The target was a PE domain-containing protein from Actinomycetospora.

Target sequence: MSGPGPASERGFAALDPADAERFAGRVDDLERTVAEAREALRRLAEDPLATGTGQENTEMAAWYRELLVTDTVPAADDLARQLDAVRRAVVEGTAAWRESERSIRDSLDPGPGPDDG

Starting binder sequence: MTEEEKEIVKRQEKIAEILKKNNLPPEKKEEYVDLHKELFSLFKKNEKMKAELKEKGVGGLEELIKEANS

Modelled complex:
Amino acid sequence: MSGPGPASERGFAALDPADAERFAGRVDDLERTVAEAREALRRLAEDPLATGTGQENTEMAAWYRELLVTDTVPAADDLARQLDAVRRAVVEGTAAWRESERSIRDSLDPGPGPDDG
Amino acid sequence: MTEEEKEIVKRQEKIAEILKKNNLPPEKKEEYVDLHKELFSLFKKNEKMKAELKEKGVGGLEELIKEANS
Repeated sequence: MSGPGPASERGFAALDPADAERFAGRVDDLERTVAEAREALRRLAEDPLATGTGQENTEMAAWYRELLVTDTVPAADDLARQLDAVRRAVVEGTAAWRESERSIRDSLDPGPGPDDG
Repeated sequence: MTEEEKEIVKRQEKIAEILKKNNLPPEKKEEYVDLHKELFSLFKKNEKMKAELKEKGVGGLEELIKEANS
């Protein structure tokens, strides 16, 4: 009955430090670029189209803003959330790599014997 | 093609059709198109990173994405 919990079957593979640093840099670059694009899209949605003459132009402007608010900005938000998940996966993969290295080293060490006590 | 890439392509087709039906001022149309091209490129880069992490066996990625999308 002493069996561990169900999480022991997870597929944690090591993400070595060089790969982790490279991935983290790519995530940082993408997060910054997505944030800039998201802000540009929000400014575009809030910018009144100075085409307010005529009902067709007014309806077109309102519809264009609706597209940005209901579709495009949410898509950028979704990308930002996915990038955060990728960042967390990189962090967890790096932690798993360090734990695996320590565990392997500990298991190979003749271990419990003292050094000559 | 991944399901997320299919959704992105469908969204781009919808946007392109909408831009054809509307008389947006030319500068706004160009700005919108440029921003959507950049956003699509960013989606593709993210999909590539997710695929690379899955290939390296980094676990938990899909659960983290599911939490982020809830």

Every verdict on binding came from a predicted interface score, and the structures too were computed rather than measured.

In round 1, the binder mutation F43Y was predicted to be beneficial. Phenylalanine, on the binder's second helix, had rested against target L79. Tyrosine kept that contact and added a hydrogen bond to target D78, suggesting that the site suited a ring with a polar tip. Although binder H36 lost its contacts with target T72, the variant became the parent sequence, the basis for further mutations.

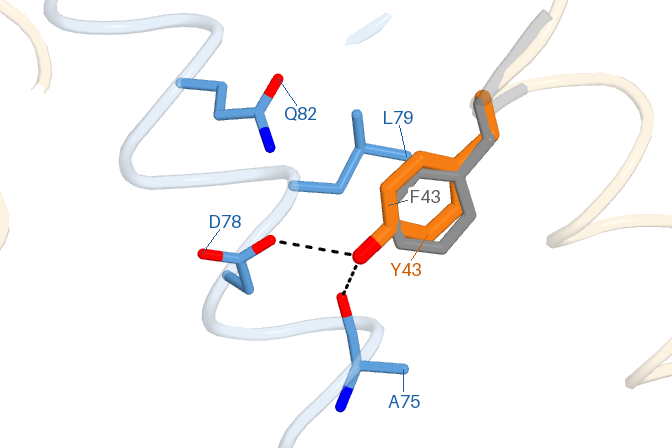
F43Y near target A75, D78, L79 and Q82, with the old side chain in gray, the new one in orange and target residues in blue. The close-ups each come from a single predicted structure, whose polar contacts are dashed; the text follows the consensus of the predictions, so the two can differ.

Round 2 tested N46T, which was predicted to be neutral. On helix 2, asparagine had touched target L79 and L83 and hydrogen-bonded to target Q82. Threonine retained only the leucine contacts, so the hydrogen bond appeared dispensable. The mutation was not kept.

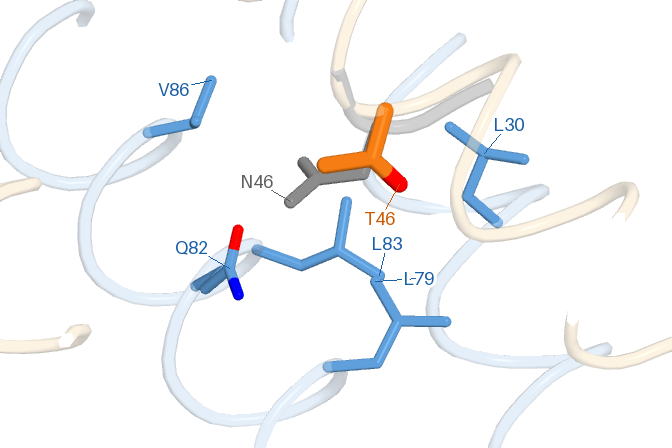
N46T among target L30, L79, Q82, L83 and V86.

With Y32R+G59V in round 3, predicted affinity was higher. Tyrosine on helix 2 had contacted target L44, L67, L68 and T72; arginine lay against target L44, L49 and Y64, as its long aliphatic stem allows. Binder H36 gained a hydrogen bond to target Y64, while the loop valine lost glycine's backbone hydrogen bond to target G11. Both mutations were carried forward, their separate contributions unknown.

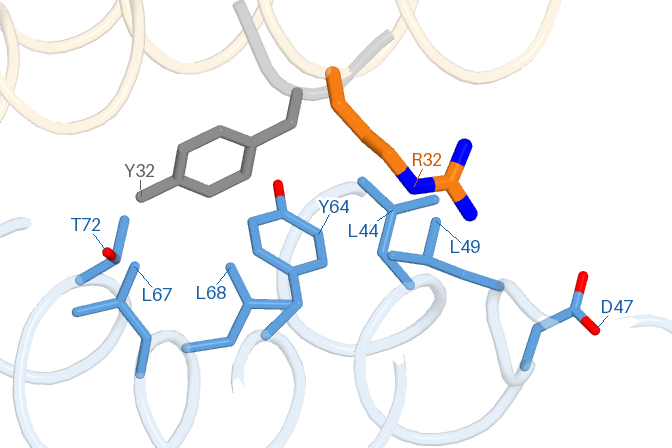
Y32R with target L44, D47, L49, Y64 and T72.

Round 4 brought L24F+N46D, and the variant was predicted to bind far worse. Binder L24, in a loop, had touched target L49, and binder N46 had hydrogen-bonded to target Q82. The variant could not be placed reliably on the target. A crowded ring or a charge beside target L79 might have been responsible, but neither was tested alone. The parent sequence stood.

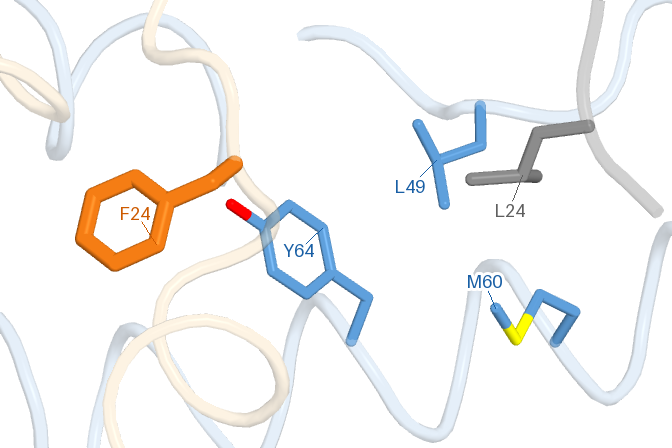
L24F laid onto the parent's pose, near target L49, M60 and Y64.

In round 5, H36V+K50V+V58Y+A68Y was inferior by the score. The two valines on helix 2 gave up hydrogen bonds to target Y64 and Q82 and scarcely reached the surface. Binder Y58, in a loop, exchanged target L15 for G11, F12, A89 and G93, and binder Y68, on helix 3, hydrogen-bonded to target E92. The losses may have outweighed these gains, and the set was discarded.

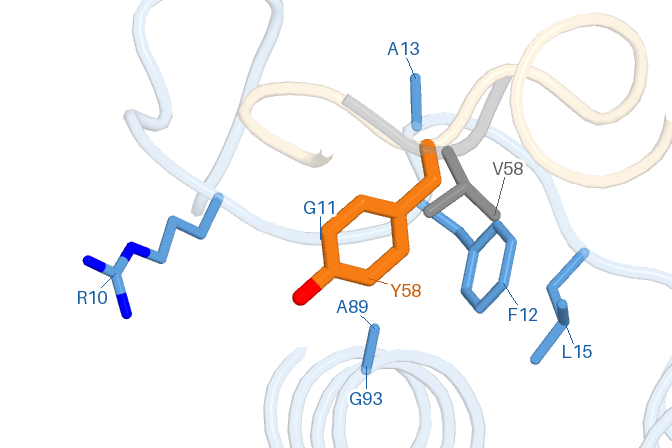
V58Y beside target G11, F12, L15, A89 and G93.

I15T, in round 6, was expected to enhance affinity. This helix 1 position touched target L67 before and after, so its own contacts did not explain the gain. Farther away, binder V59 formed a backbone hydrogen bond with target G11, and binder L64 met target F12. Threonine entered the parent sequence.

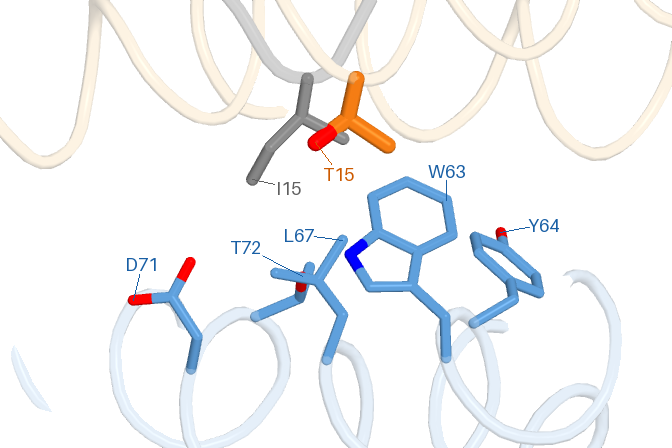
I15T facing target W63, Y64, L67, D71 and T72.

Round 7 tried M49I and left predicted affinity about the same. Methionine on helix 2 had spanned target F23, R26, V27 and L30, whereas the shorter, branched isoleucine reached just R26 and V27. The extra reach seemed unnecessary, though the parent sequence kept methionine.

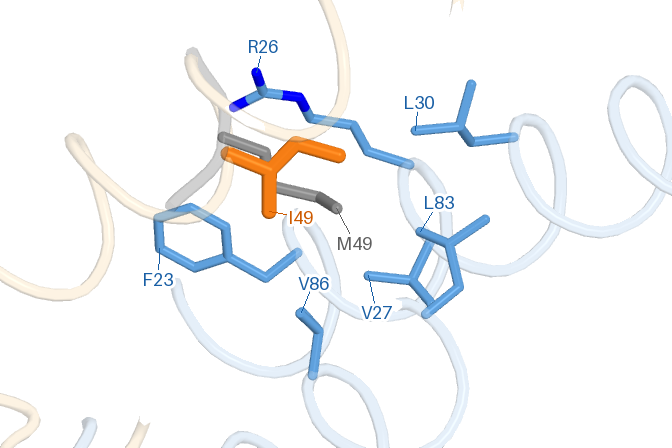
M49I opposite target F23, R26, V27 and L30.

For E5N+T15E in round 8, predicted affinity was lower. On helix 1, asparagine preserved a hydrogen bond to target Q82 and removed a negative charge near target D78. The new glutamate still touched target L67 and hydrogen-bonded to target T72, but sat close to the target's acidic D71. Repulsion there was a plausible cause, and the pair was dropped.

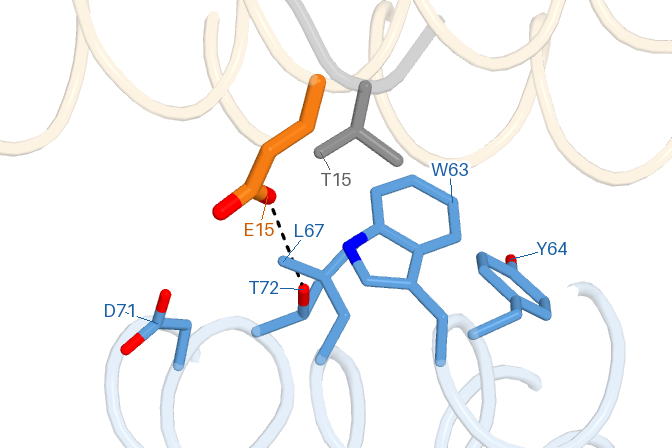
T15E with target Y64, L67, D71 and T72.

Round 9 combined M49P+K56Y, which was predicted to be strongly deleterious. Binder M49 had covered the patch around target F23, and binder K56 had formed a salt bridge with target D19. No dependable model of the new complex emerged. Proline, lacking a backbone NH, may have disrupted helix 2, and tyrosine could not supply lysine's charge. Neither was adopted.

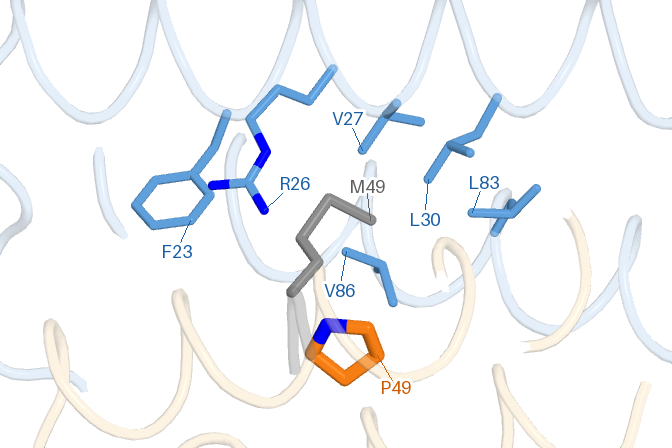
M49P superimposed on the parent's pose, by target F23, R26, V27 and L30.

In round 10, L35A+K45E+E47D+M49I, all on helix 2, was superior by the score. Binder E45 kept lysine's contact with target L30 and added a salt bridge to target R26. Binder A35 lost most of leucine's packing against target A37, A40, L41 and L44, binder I49 touched only target R26, and position 47 stayed off the interface. The new charge pair was a likely contributor, although it was not isolated. All four mutations were retained.

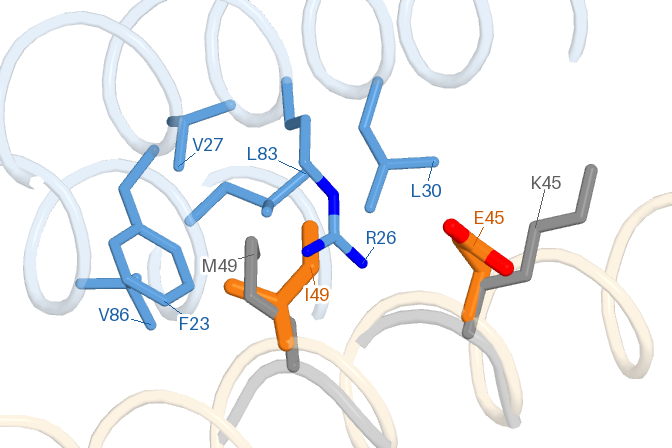
M49I and K45E alongside target F23, R26, V27 and L30.

R11F+E52P+V58L+E63S, in round 11, was expected to reduce affinity sharply. Binder R11 and E52 had made salt bridges to target D71 and R26, respectively; binder V58 had touched target L15, and binder E63 had no lasting partner. The variant's binding mode was too uncertain to read. Removing both bridges while putting proline into helix 2 offered a reasonable explanation, and the parent sequence was left as it was.

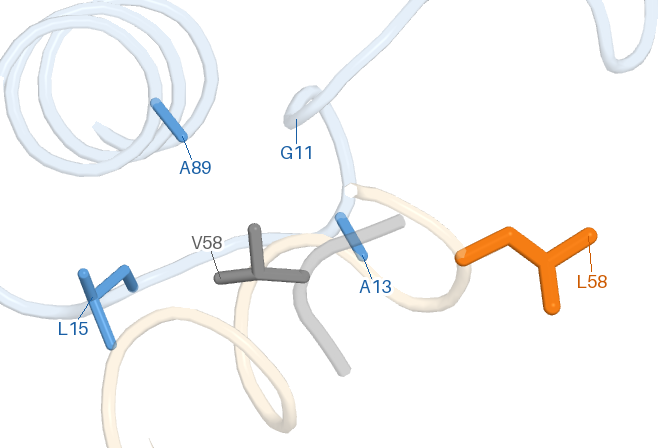
V58L overlaid on the parent's pose, near target G11, A13, L15 and A89.

Round 12 made L64A, with little change in predicted affinity. Leucine on helix 3 had leaned on target A89, while alanine only grazed target A85. That packing apparently mattered little in this background. Leucine stayed.

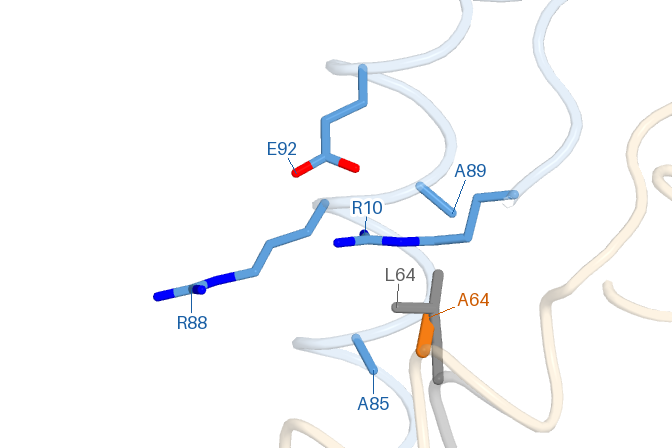
L64A next to target A85, R88, A89 and E92.

The round 13 variant, I8L+L39A+L42Y+K48Q, was predicted to bind much worse. Binder L8 still touched target A75, and binder Q48 lost only a glancing contact with target R26. In the middle of helix 2, alanine no longer reached target A76, while tyrosine added target L79 to leucine's contacts with L30, T33 and V34. A cavity at position 39 or crowding at 42 could have been costly. The set was rejected.

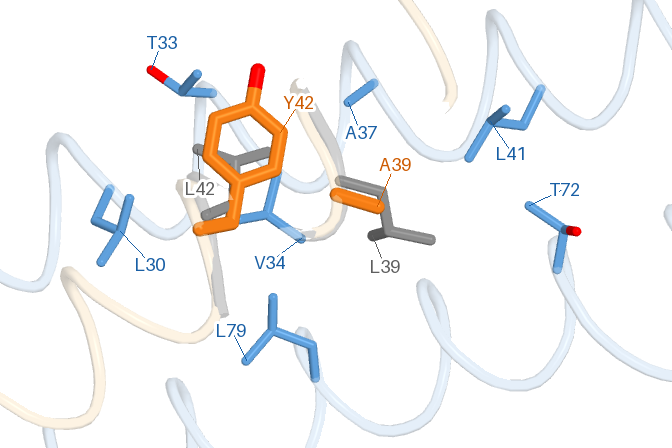
L42Y and L39A amid target L30, T33, V34, L41 and L79.

In round 14, I65L was level with the parent sequence by the score. Both isomers lay against target Q82 from helix 3, suggesting that branching mattered little here. Isoleucine remained in place.

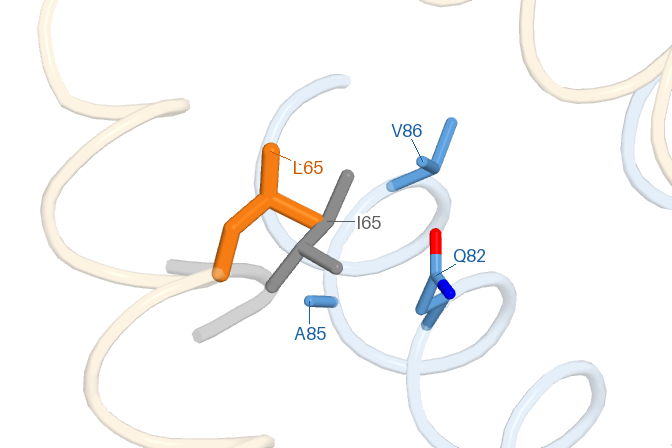
I65L by target Q82, A85 and V86.

Round 15 introduced L53Y+E63I, a pair predicted to be deleterious. Tyrosine on helix 2 kept target F23 and V90 but traded L15 for V86, and binder position 63 still had no stable contact. The binder shifted on the target, and its E45 lost the salt bridge to target R26. The larger ring may have fitted poorly where leucine had sat. Neither mutation was carried forward.

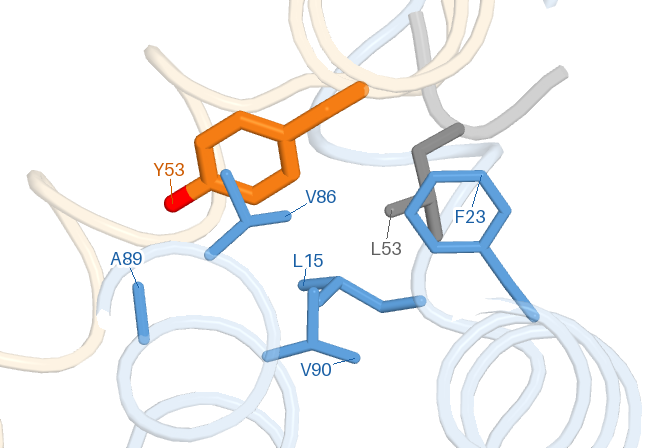
L53Y among target L15, F23, V86 and V90.

With N22W+N46G in round 16, the design was predicted to bind better. In the loop after helix 1, asparagine had touched only target M60; tryptophan spread across target L49, N57, M60, A61 and Y64. Glycine gave up the hydrogen bond to target Q82 and most of the packing at position 46. Covering a largely nonpolar patch with a broad ring probably helped, although the two effects were not separated. Both joined the parent sequence.

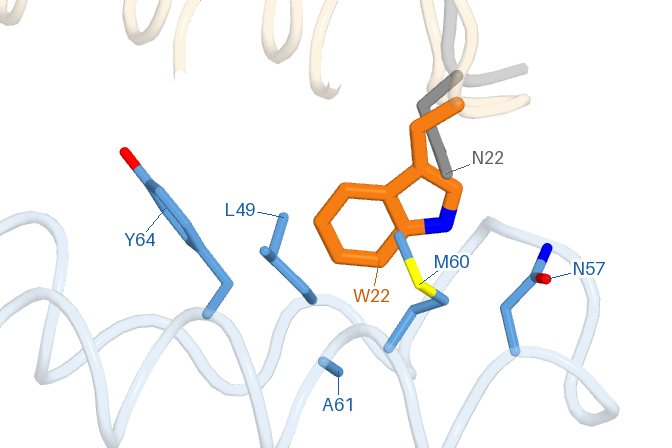
N22W with target L49, N57, M60, A61 and Y64.

N69D, in round 17, was predicted to be neutral. Asparagine at the end of helix 3 had rested on target R81. Aspartate formed a salt bridge with it but also approached target D78, so attraction and repulsion may have cancelled. It was not retained.

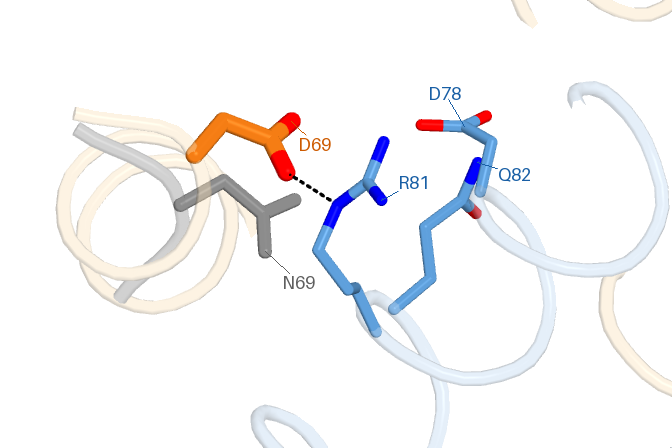
N69D near target D78, R81 and Q82.

Round 18 tested Y43F, and predicted affinity was lower. By then the tyrosine hydroxyl was hydrogen-bonded to the backbone of target A75. Phenylalanine lay against target A75, A76 and L79 but could not make that bond. Together with round 1, this suggested that the hydroxyl was useful even though its partner had changed. Tyrosine was kept.

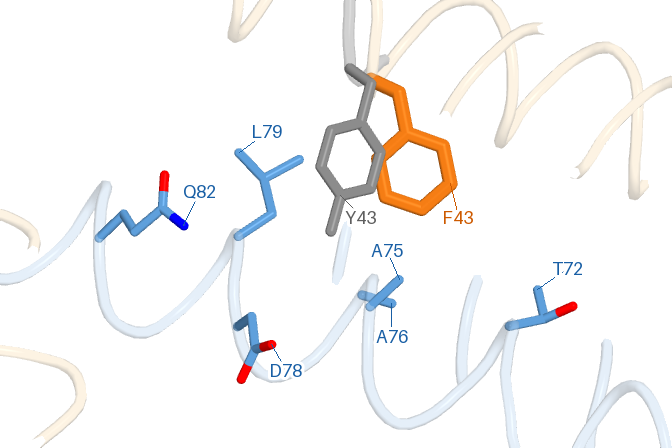
Y43F beside target A75, A76, D78 and L79.

The best design overall came from round 16. It carried I15T+N22W+Y32R+L35A+F43Y+K45E+N46G+E47D+M49I+G59V, had a confidently modelled interface, and was predicted to bind far better than the starting binder.

Final binder sequence: MTEEEKEIVKRQEKTAEILKKWNLPPEKKEERVDAHKELFSLYKEGDKIKAELKEKGVVGLEELIKEANS

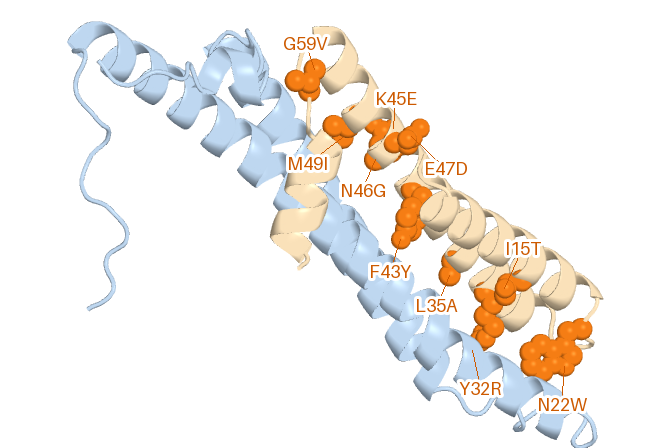
The whole final complex, with the target in pale blue, the binder in pale orange and side chains that differ from the start as orange spheres.

Taken together, the predictions favored a long nonpolar face on helix 2, supported by matched charges. Leucines at binder positions 39, 42 and 53 covered target A76, T33 and V34, and F23 and V90, respectively. The clearest individual preferences were tyrosine at 43, for packing plus a hydrogen bond, and threonine over isoleucine at 15. Around target Y64, the favored design placed a large aromatic at 22, arginine at 32 and a hydrogen-bonding histidine at 36, though the evidence for these came from combined mutations. Positive side chains at binder 11, 28, 32 and 56 met target D71, D47 and D19, while glutamates at binder 45 and 52 met target R26. Binder positions 46, 49, 64, 65 and 69 each tolerated a single substitution.

The predictions disfavored removing the hydroxyl at 43. Less certainly, because the mutations came in groups, they also disfavored proline in helix 2, acidic residues at binder 15 or 46, bulky rings at 24, 42 or 53, shortened side chains at 36, 39 or 50, and the loss of established salt bridges.